# Shaping a minibinder against GspH

The target is GspH from Comamonadaceae, a protein of the bacterial type II secretion system. The sequence used here may cover just one domain.

Target sequence: MERSRYNQTVRDVSSQLNKARALSVQEGRSVTVTYQSDIRRLVIDGRLALEVPASLVVQWEAIERNSRTGKTATAVGEPIFVFNSDGGARGGRLAVLRGGQGVSFRVNWLLGTVEQSMVVAQS

The binder is a helical miniprotein of 92 residues.

Starting binder sequence: DKAEILKEIKKELKGLLKFKVKSEKDYNKVLKELAKIVAKLIGLDGILDEADKRDFDEFVEKFKDDPEEMKKNIKRPIRELLEEVEEELERQ

Co-folded model of the target and the binder:
């Protein structure tokens, strides 16, 4: 219910995504991020990374090779991000919202950097 | 017309992929050609957008003063753009 839970969740998502990026490079393999919306769990490399408080809204768009052309996979368990061992990434979008405002996460396709931006879910 | 432009870009990207990058002058030539290709793809509806351009510019900025890292990474944007162009050609 508190703003502090929202802030902590945003920091935790950011931290977990950056850890996934680092793990990919460290172990020399791709690392996949999924969101299990039915149980509100972010899963990284097949392991629970965090649970999202029920008070927060999660929006996601699964990774789609041609996401720029409007095709988006939304099936439960589909990858949202993949971090590659060469430092690059592919990904859709993951947003965490409180009261219609929040933070959206994306990845730079060439650098693999996790980028945040403010979003408004409704007008 | 879009398909013919994409076929030309595909040929250019394949050529860049085969180009041997030995020096800073080599990868600077590749980067110059890639920047032109990115601009063309932004001009074609549904291929790249301004966020993709920004990501490319950030890649260039990160490695411009680090020749060893640029040599290691220079082929990545070529491969990724080639995949994107091939996917779009399949839709034509």
């Amino acid at each position: 219910m508190e703003r502090s839970r929202y802030n902590q969740t945003v920091r935790d998502v950011s931290s977990q995504l950056n850890k996934a990026r680092a793990l990919s490079v460290q172990e020399g393999r791709s690392v996949t991020v999924t969101y299990q919306s039915d149980i509100r769990r972010l899963v990284i490399d097949g392991r629970l990374a965090l649970e999202v408080p029920a008070s927060l809204v999660v929006q996601w768009e699964a990774i789609e090779r041609n996401s720029r052309t409007g095709k988006t996979a939304t099936a439960v368990g589909e990858p949202i991000f993949v971090f590659n061992s060469d430092g690059g990434a592919r990904g859709g979008r993951l947003a965490v919202l409180r009261g219609g405002q929040g933070v959206s996460f994306r990845v730079n396709w060439l650098l693999g950097t996790v980028e945040q931006s403010m979003v408004v879910a409704q007008s | 017309d879009k398909a013919e432009i994409l076929k030309e870009i595909k040929k250019e990207l394949k050529g860049l992929l085969k180009f041997k990058v030995k020096s800073e002058k080599d990868y600077n030539k590749v980067l110059k050609e890639l920047a032109k290709i990115v601009a063309k793809l932004i001009g074609l509806d549904g291929i790249l957008d301004e966020a993709d351009k920004r990501d490319f510019d950030e890649f260039v900025e990160k490695f411009k003063d680090d020749p060893e890292e640029m040599k290691k990474n220079i082929k990545r944007p070529i491969r990724e753009l080639l995949e994107e162009v091939e996917e779009e050609l399949e839709r034509q």

The target's site centers on a hydrophobic loop made of Trp109, Leu110 and Leu111. Around it, strands present Arg90, Arg93, Arg106, Asn108 and Glu115, while other loops supply Glu64 to Arg68 and Asp86. The binder approaches mainly with helices 3 and 4.

All structures and outcomes here are computed predictions, and real binding may differ. Each design adds binder substitutions to the current lead, the best design so far, and is compared with it.

## The hydrophobic loop and its borders

The first design changes proline 77 to isoleucine and is far inferior by the score. In the starting binder, Pro77 of helix 4 rests against the target's Leu110. With isoleucine, the binder can no longer be placed reliably. Both side chains are nonpolar, so proline's compact ring, or the bend it can give a helix, probably matters.

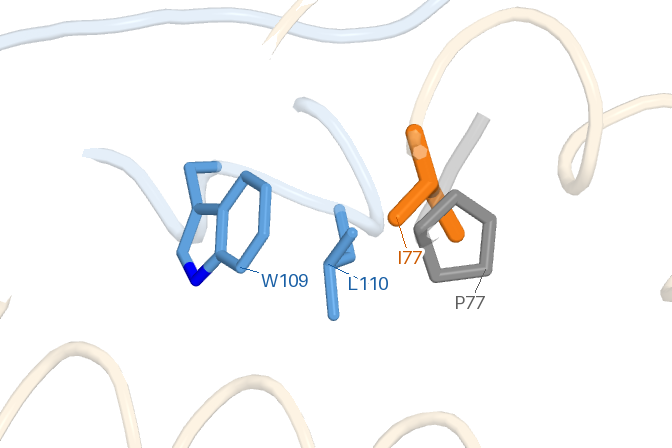
Proline 77 to isoleucine beside the target's Trp109 and Leu110, with the old side chain gray, the new one orange and target residues blue. The close-ups each come from a single predicted structure, whose polar contacts are dashed; the text counts only contacts that most of the models share.

Changing aspartate 55 to histidine gives a much inferior score. From helix 3, Asp55 forms a salt bridge with the target's Arg106 and hydrogen bonds with Asn108 and the backbone of Trp109. Histidine is bulkier and lacks the negative charge, so it is unlikely to preserve this network. The variant's position on the target is uncertain.

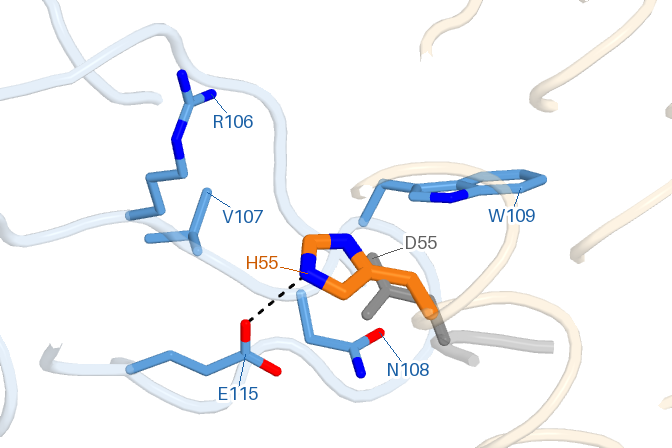
Aspartate 55 to histidine, with target residues Arg106, Asn108, Trp109 and Glu115.

Glutamate 58 to aspartate, glutamate 80 to phenylalanine and glutamate 83 to aspartate together make a design that is markedly inferior. The binder's Glu58 hydrogen bonds to the target's Asn108, Glu80 and Glu83 both pair with its Arg90, and Glu80 also lies against its Trp109. Shortening two acids and removing a third could disrupt these links, but no dependable complex emerges to show which loss counts.

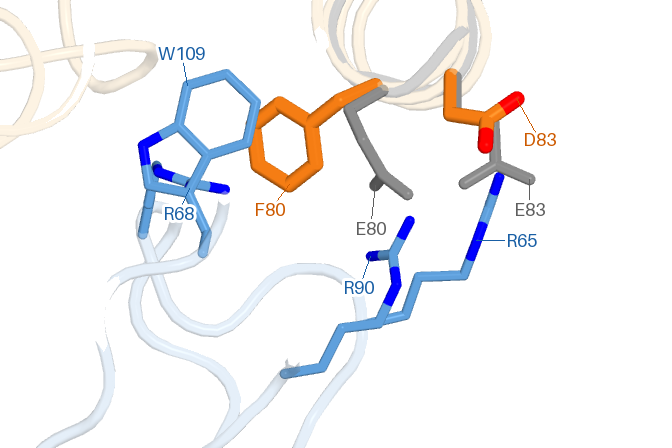
Glutamate 80 to phenylalanine and glutamate 83 to aspartate near the target's Arg90 and Trp109, with the variant overlaid on the earlier pose.

With proline 77 to tyrosine, the design is far inferior by the score. The snug contact with the target's Leu110 gives way to an unresolved binding arrangement. Since neither a branched nor an aromatic side chain replaces proline here, space or backbone shape is the likely constraint.

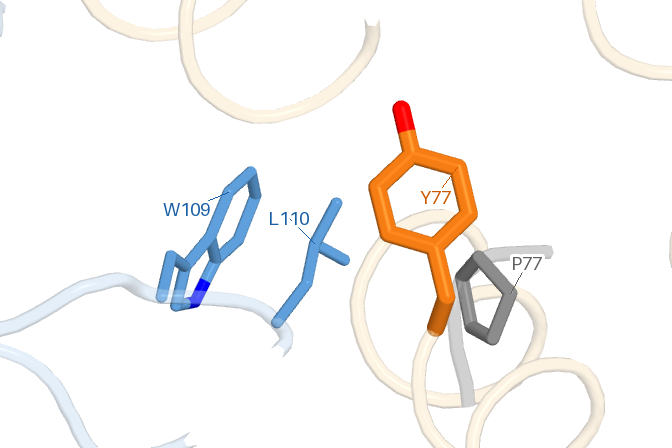
Proline 77 to tyrosine beside the target's Trp109 and Leu110.

Phenylalanine 56 to leucine also scores as greatly inferior. The binder's Phe56, in helix 3, presses on the target's Leu110, and the variant has no trustworthy placement. Leucine keeps the hydrophobic character but offers less surface, which suggests that the broad ring is needed to fit the target or support the binder's own helices.

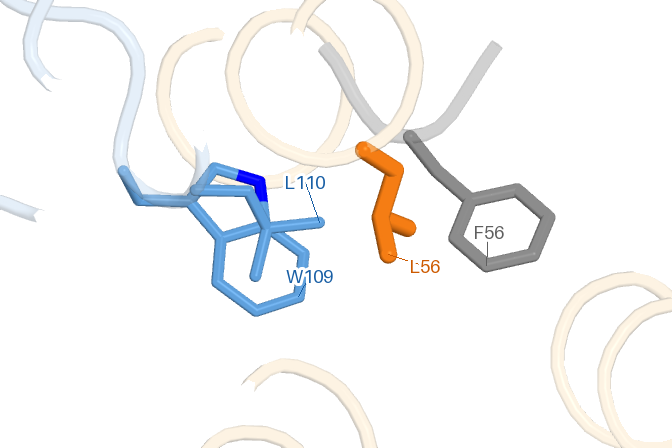
Phenylalanine 56 to leucine near the target's Trp109 and Leu110, with the variant overlaid on the earlier pose.

The next design combines leucine 48 to phenylalanine, aspartate 55 to serine and glutamate 84 to aspartate, and is inferior by a wide margin. The binder's loop residue Leu48 touches the target's Arg68, with which Glu84 forms a salt bridge. Serine, like histidine, removes the charge that position 55 offers the target's Arg106. That is a plausible cause, though the other substitutions may contribute and the new complex is too uncertain to inspect. The starting binder remains the current lead.

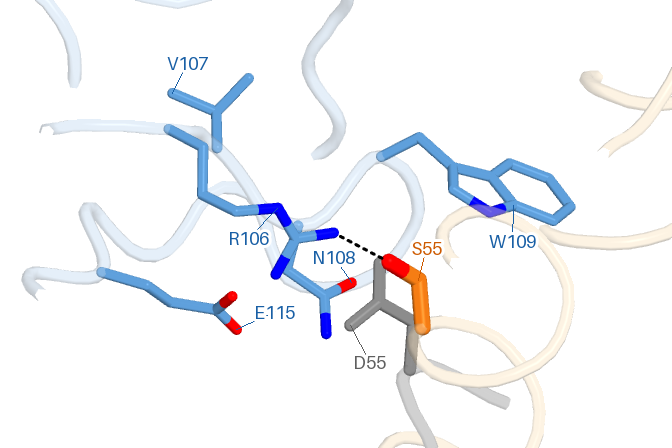
Aspartate 55 to serine among the target's Arg106, Asn108, Trp109 and Glu115.

## The arginines around the rim

Aspartate 52 to glutamate is superior by the score. In helix 3, Asp52 lies against the target's Arg68, whereas Glu52 rests on its Trp109 and makes a backbone hydrogen bond with that residue. The charge is unchanged, so the extra methylene probably helps by adding reach and a little nonpolar surface beside the indole ring. This design becomes the current lead.

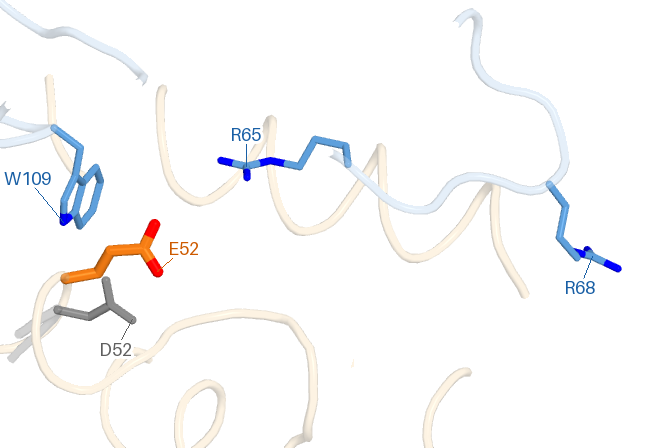
Aspartate 52 to glutamate, with the target's Arg65, Arg68 and Trp109.

Phenylalanine 63 to leucine, glutamate 83 to valine and glutamate 87 to lysine leave the score essentially level. Binder position 63 loses its contact with the target's Leu111, and positions 83 and 87 give up salt bridges to its Arg90. In exchange, Lys87 pairs with the target's Glu64 and Glu52 with its Arg65, although the binder's Arg91 leaves Asn66. Gains may be offsetting losses. These substitutions are not carried forward.

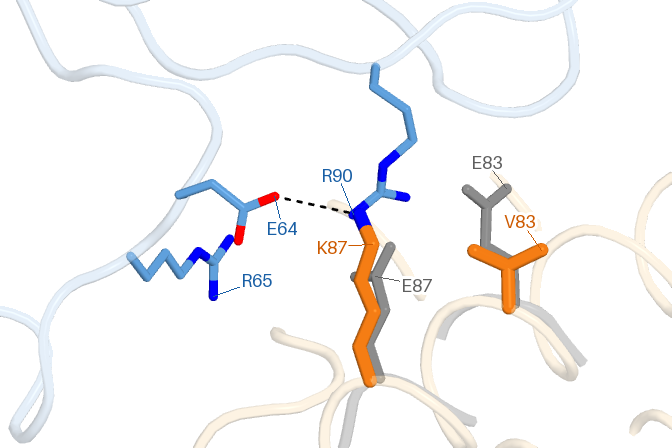
Glutamate 87 to lysine and glutamate 83 to valine near the target's Glu64, Arg65 and Arg90.

A design with alanine 39 to lysine, alanine 51 to glutamate and glutamate 84 to aspartate scores as superior. Position 39, in helix 2, has no lasting target contact before or after. Ala51 only grazes the target's Arg106, but Glu51 forms salt bridges with both Arg93 and Arg106. The binder's Glu84 has no stable partner in the current lead, while Asp84 pairs with the target's Arg90, as Glu80 now does too. The binder's Arg91 loses its contact with Asn66.

Better charge matching on both sides of the hydrophobic loop is a reasonable explanation, though no single substitution can take the credit. Asp84 also appeared in the earlier design with Ser55, a reminder that a group's result is no verdict on each member. All three substitutions join Glu52 in the new current lead.

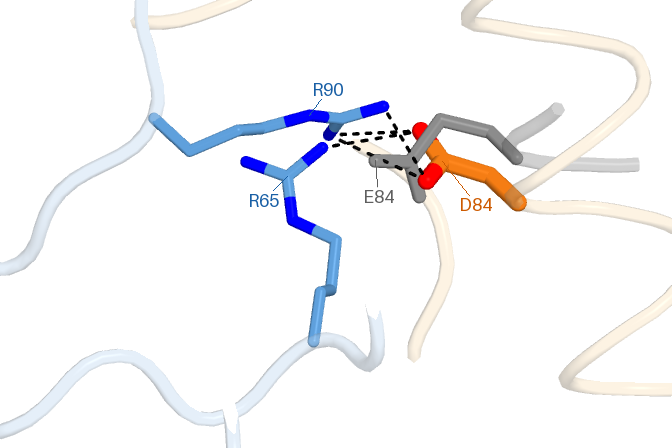
Glutamate 84 to aspartate, with the target's Arg65 and Arg90.

## Helix 4 along Asp86 and Arg90

Asparagine 73 to lysine is far inferior by the score. The binder's Asn73 just brushes the target's Asp86, and Lys73 gains a hydrogen bond to that residue's backbone. However, the binder's Arg76 loses its hydrogen bonds to the backbones of the target's Asp86 and Leu110, and shifts from Gly87 toward Asn84 and Gly88. The new bond seems to come at the expense of a well-seated neighbor.

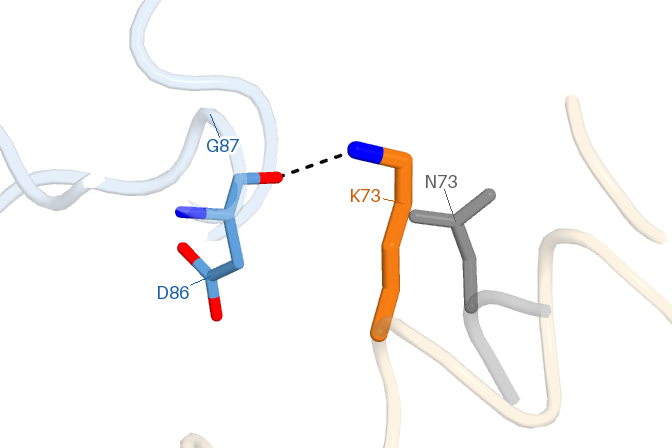
Asparagine 73 to lysine beside the target's Asp86 and Gly87.

Combining aspartate 49 to proline, asparagine 73 to lysine and glutamate 87 to alanine yields an inferior design. The binder's Pro49 creates a contact with the target's Arg65, while Ala87 gives up glutamate's contact with that arginine and only skims Ser67 and Arg68. Lys73 again bonds to the Asp86 backbone, and Arg76 again loses its own bond there. The binder's Glu51 also loses its salt bridge to Arg106, and Glu52 trades its hydrogen bond with Trp109 for a salt bridge to Arg90. The drop is smaller than with Lys73 alone, so the other substitutions may partly compensate.

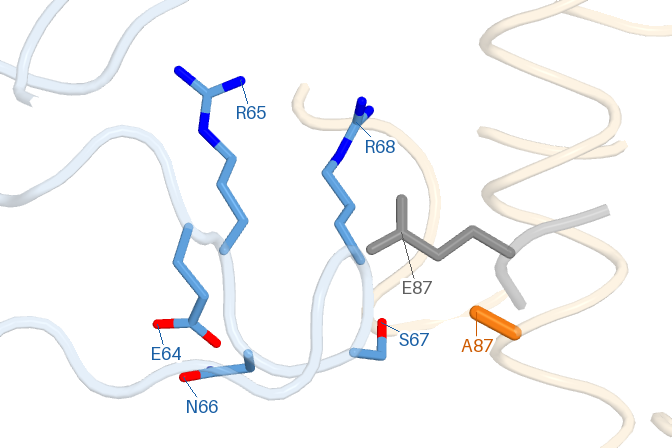
Glutamate 87 to alanine alongside the target loop from Glu64 to Arg68.

The score is inferior for glutamate 58 to histidine, glutamate 80 to aspartate and glutamate 87 to tyrosine. His58 lacks glutamate's hydrogen bond to the target's Asn108, and Tyr87 meets its Asn66 instead of Arg65. Asp80 still touches the target's Trp109 but loses the salt bridge and backbone hydrogen bond with Arg90, while staying near the like-charged Asp86. The binder's Arg76 and Arg79 shed contacts too. Aspartate may simply be too short at position 80, although its effect is not isolated.

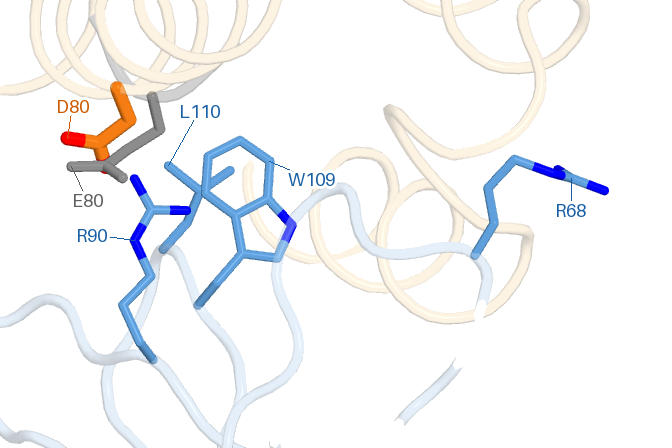
Glutamate 80 to aspartate, with the target's Arg68, Arg90, Trp109 and Leu110.

## Positions away from the target

Lysine 2 to glutamate is neither superior nor inferior by the score. Neither side chain at this helix 1 position makes a persistent target contact, so the charge reversal probably goes unfelt at the interface. The current lead keeps its lysine.

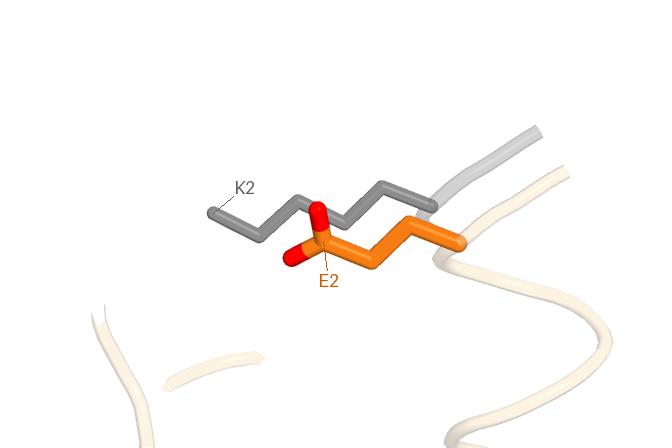
Lysine 2 to glutamate, with no target residue near enough to draw.

For lysine 71 to tyrosine, the score is sharply inferior. Neither residue holds a contact with the target from this spot in helix 4. Yet the binder's Phe63 parts from the target's Leu111, and Arg76 loses its contact with Gly87 and its hydrogen bond to the Asp86 backbone. Tyrosine may alter how the binder's helices sit together, but direct contacts do not explain the result.

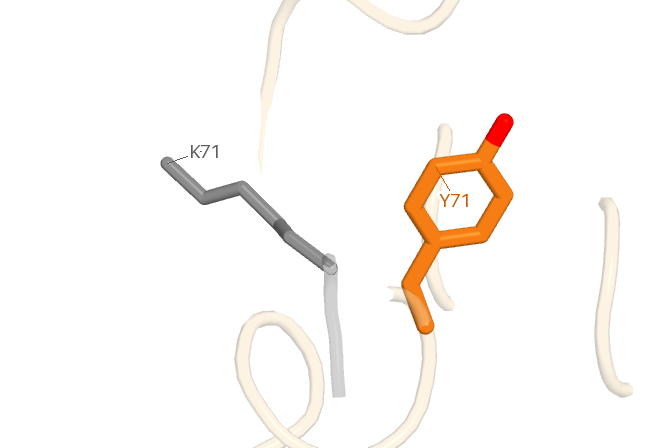
Lysine 71 to tyrosine, with the old binder overlaid on the new pose and no target residue near enough to draw.

## Helix 3 against Leu110 and Leu111

Phenylalanine 59 to methionine proves far inferior by the score. The binder's Phe59 spans the target's Leu110 and Leu111, and with methionine the prediction cannot settle on a binding position. A slender, flexible chain probably makes a poor substitute for a flat ring covering both leucines.

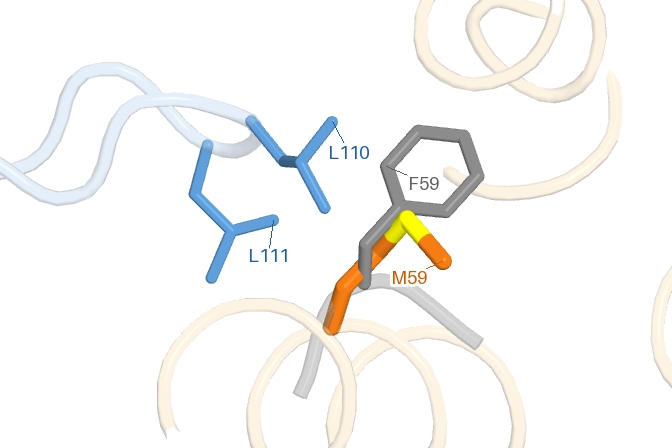
Phenylalanine 59 to methionine beside the target's Leu110 and Leu111.

Phenylalanine 56 to isoleucine, phenylalanine 59 to tyrosine and glutamate 80 to aspartate produce a heavily inferior design. Isoleucine removes a ring from the target's Leu110, tyrosine brings a polar hydroxyl toward its leucine pair, and aspartate shortens the acid serving its Arg90. Each concern fits earlier results, but there is no credible complex from which to apportion blame.

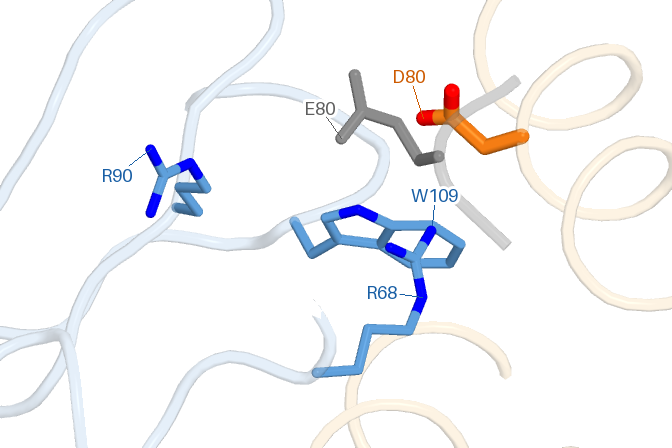
Glutamate 80 to aspartate near the target's Arg68, Arg90 and Trp109.

Glutamate 58 to proline, phenylalanine 63 to isoleucine and arginine 91 to tyrosine score as far inferior. In the current lead, Glu58 bonds to the target's Asn108, Phe63 covers its Leu111 and Arg91 hardly reaches its Glu64. The variant cannot be positioned with any certainty. Proline is a natural suspect because it cannot make that side-chain bond and may distort helix 3, but it is not tested alone.

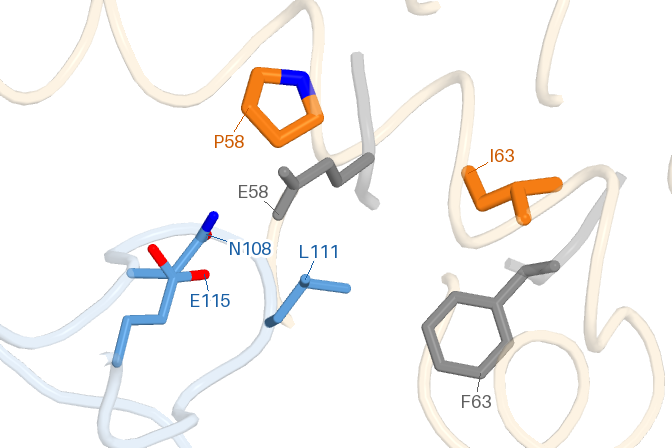
Glutamate 58 to proline and phenylalanine 63 to isoleucine, with the target's Asn108, Leu111 and Glu115.

## The whole interface

The best design carries alanine 39 to lysine, alanine 51 to glutamate, aspartate 52 to glutamate and glutamate 84 to aspartate. It is far superior to the starting binder by the score, and its interface is predicted with confidence.

Final binder sequence: DKAEILKEIKKELKGLLKFKVKSEKDYNKVLKELAKIVKKLIGLDGILDEEEKRDFDEFVEKFKDDPEEMKKNIKRPIRELLEDVEEELERQ

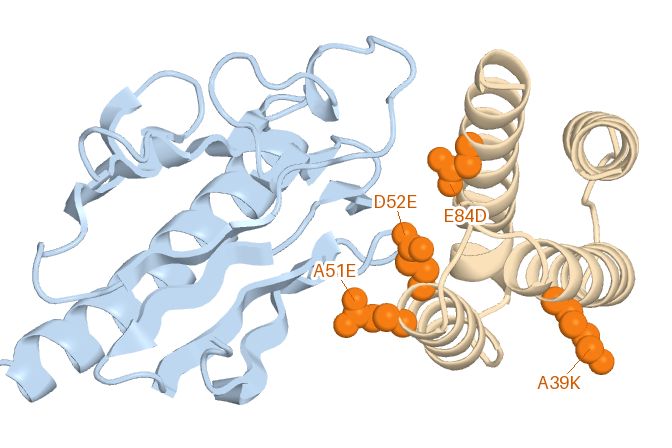
The final complex, with the target pale blue, the binder pale orange and side chains that differ from the start as orange spheres.

## What GspH wants from a binder

The predictions favor a closely fitted nonpolar center. The binder's Phe56, Phe59 and Pro77 surround the target's Leu110, and even hydrophobic replacements fare badly. The binder's Leu81 meets Trp109, and Phe63 adds cover for Leu111, though that ring appears less essential.

Around this center, they favor acids of the appropriate length. On helix 3, Asp55 links the target's Arg106 to the Trp109 backbone, Glu52 lies against Trp109, Glu51 reaches Arg93 and Arg106, and Glu58 bonds to Asn108. On helix 4, Glu80 and Asp84 engage the target's Arg90, while the basic Arg76 and Arg79 pair with its Asp86. The evidence is most direct for Asp55 and Glu52, which are each tested alone.

The predictions argue against removing the charge at binder position 55, replacing the rings at 56 and 59, or enlarging position 77. They also disfavor substitutions that unsettle Arg76, such as lysine at 73 or tyrosine at 71, even when the new side chain adds a hydrogen bond or never touches the target.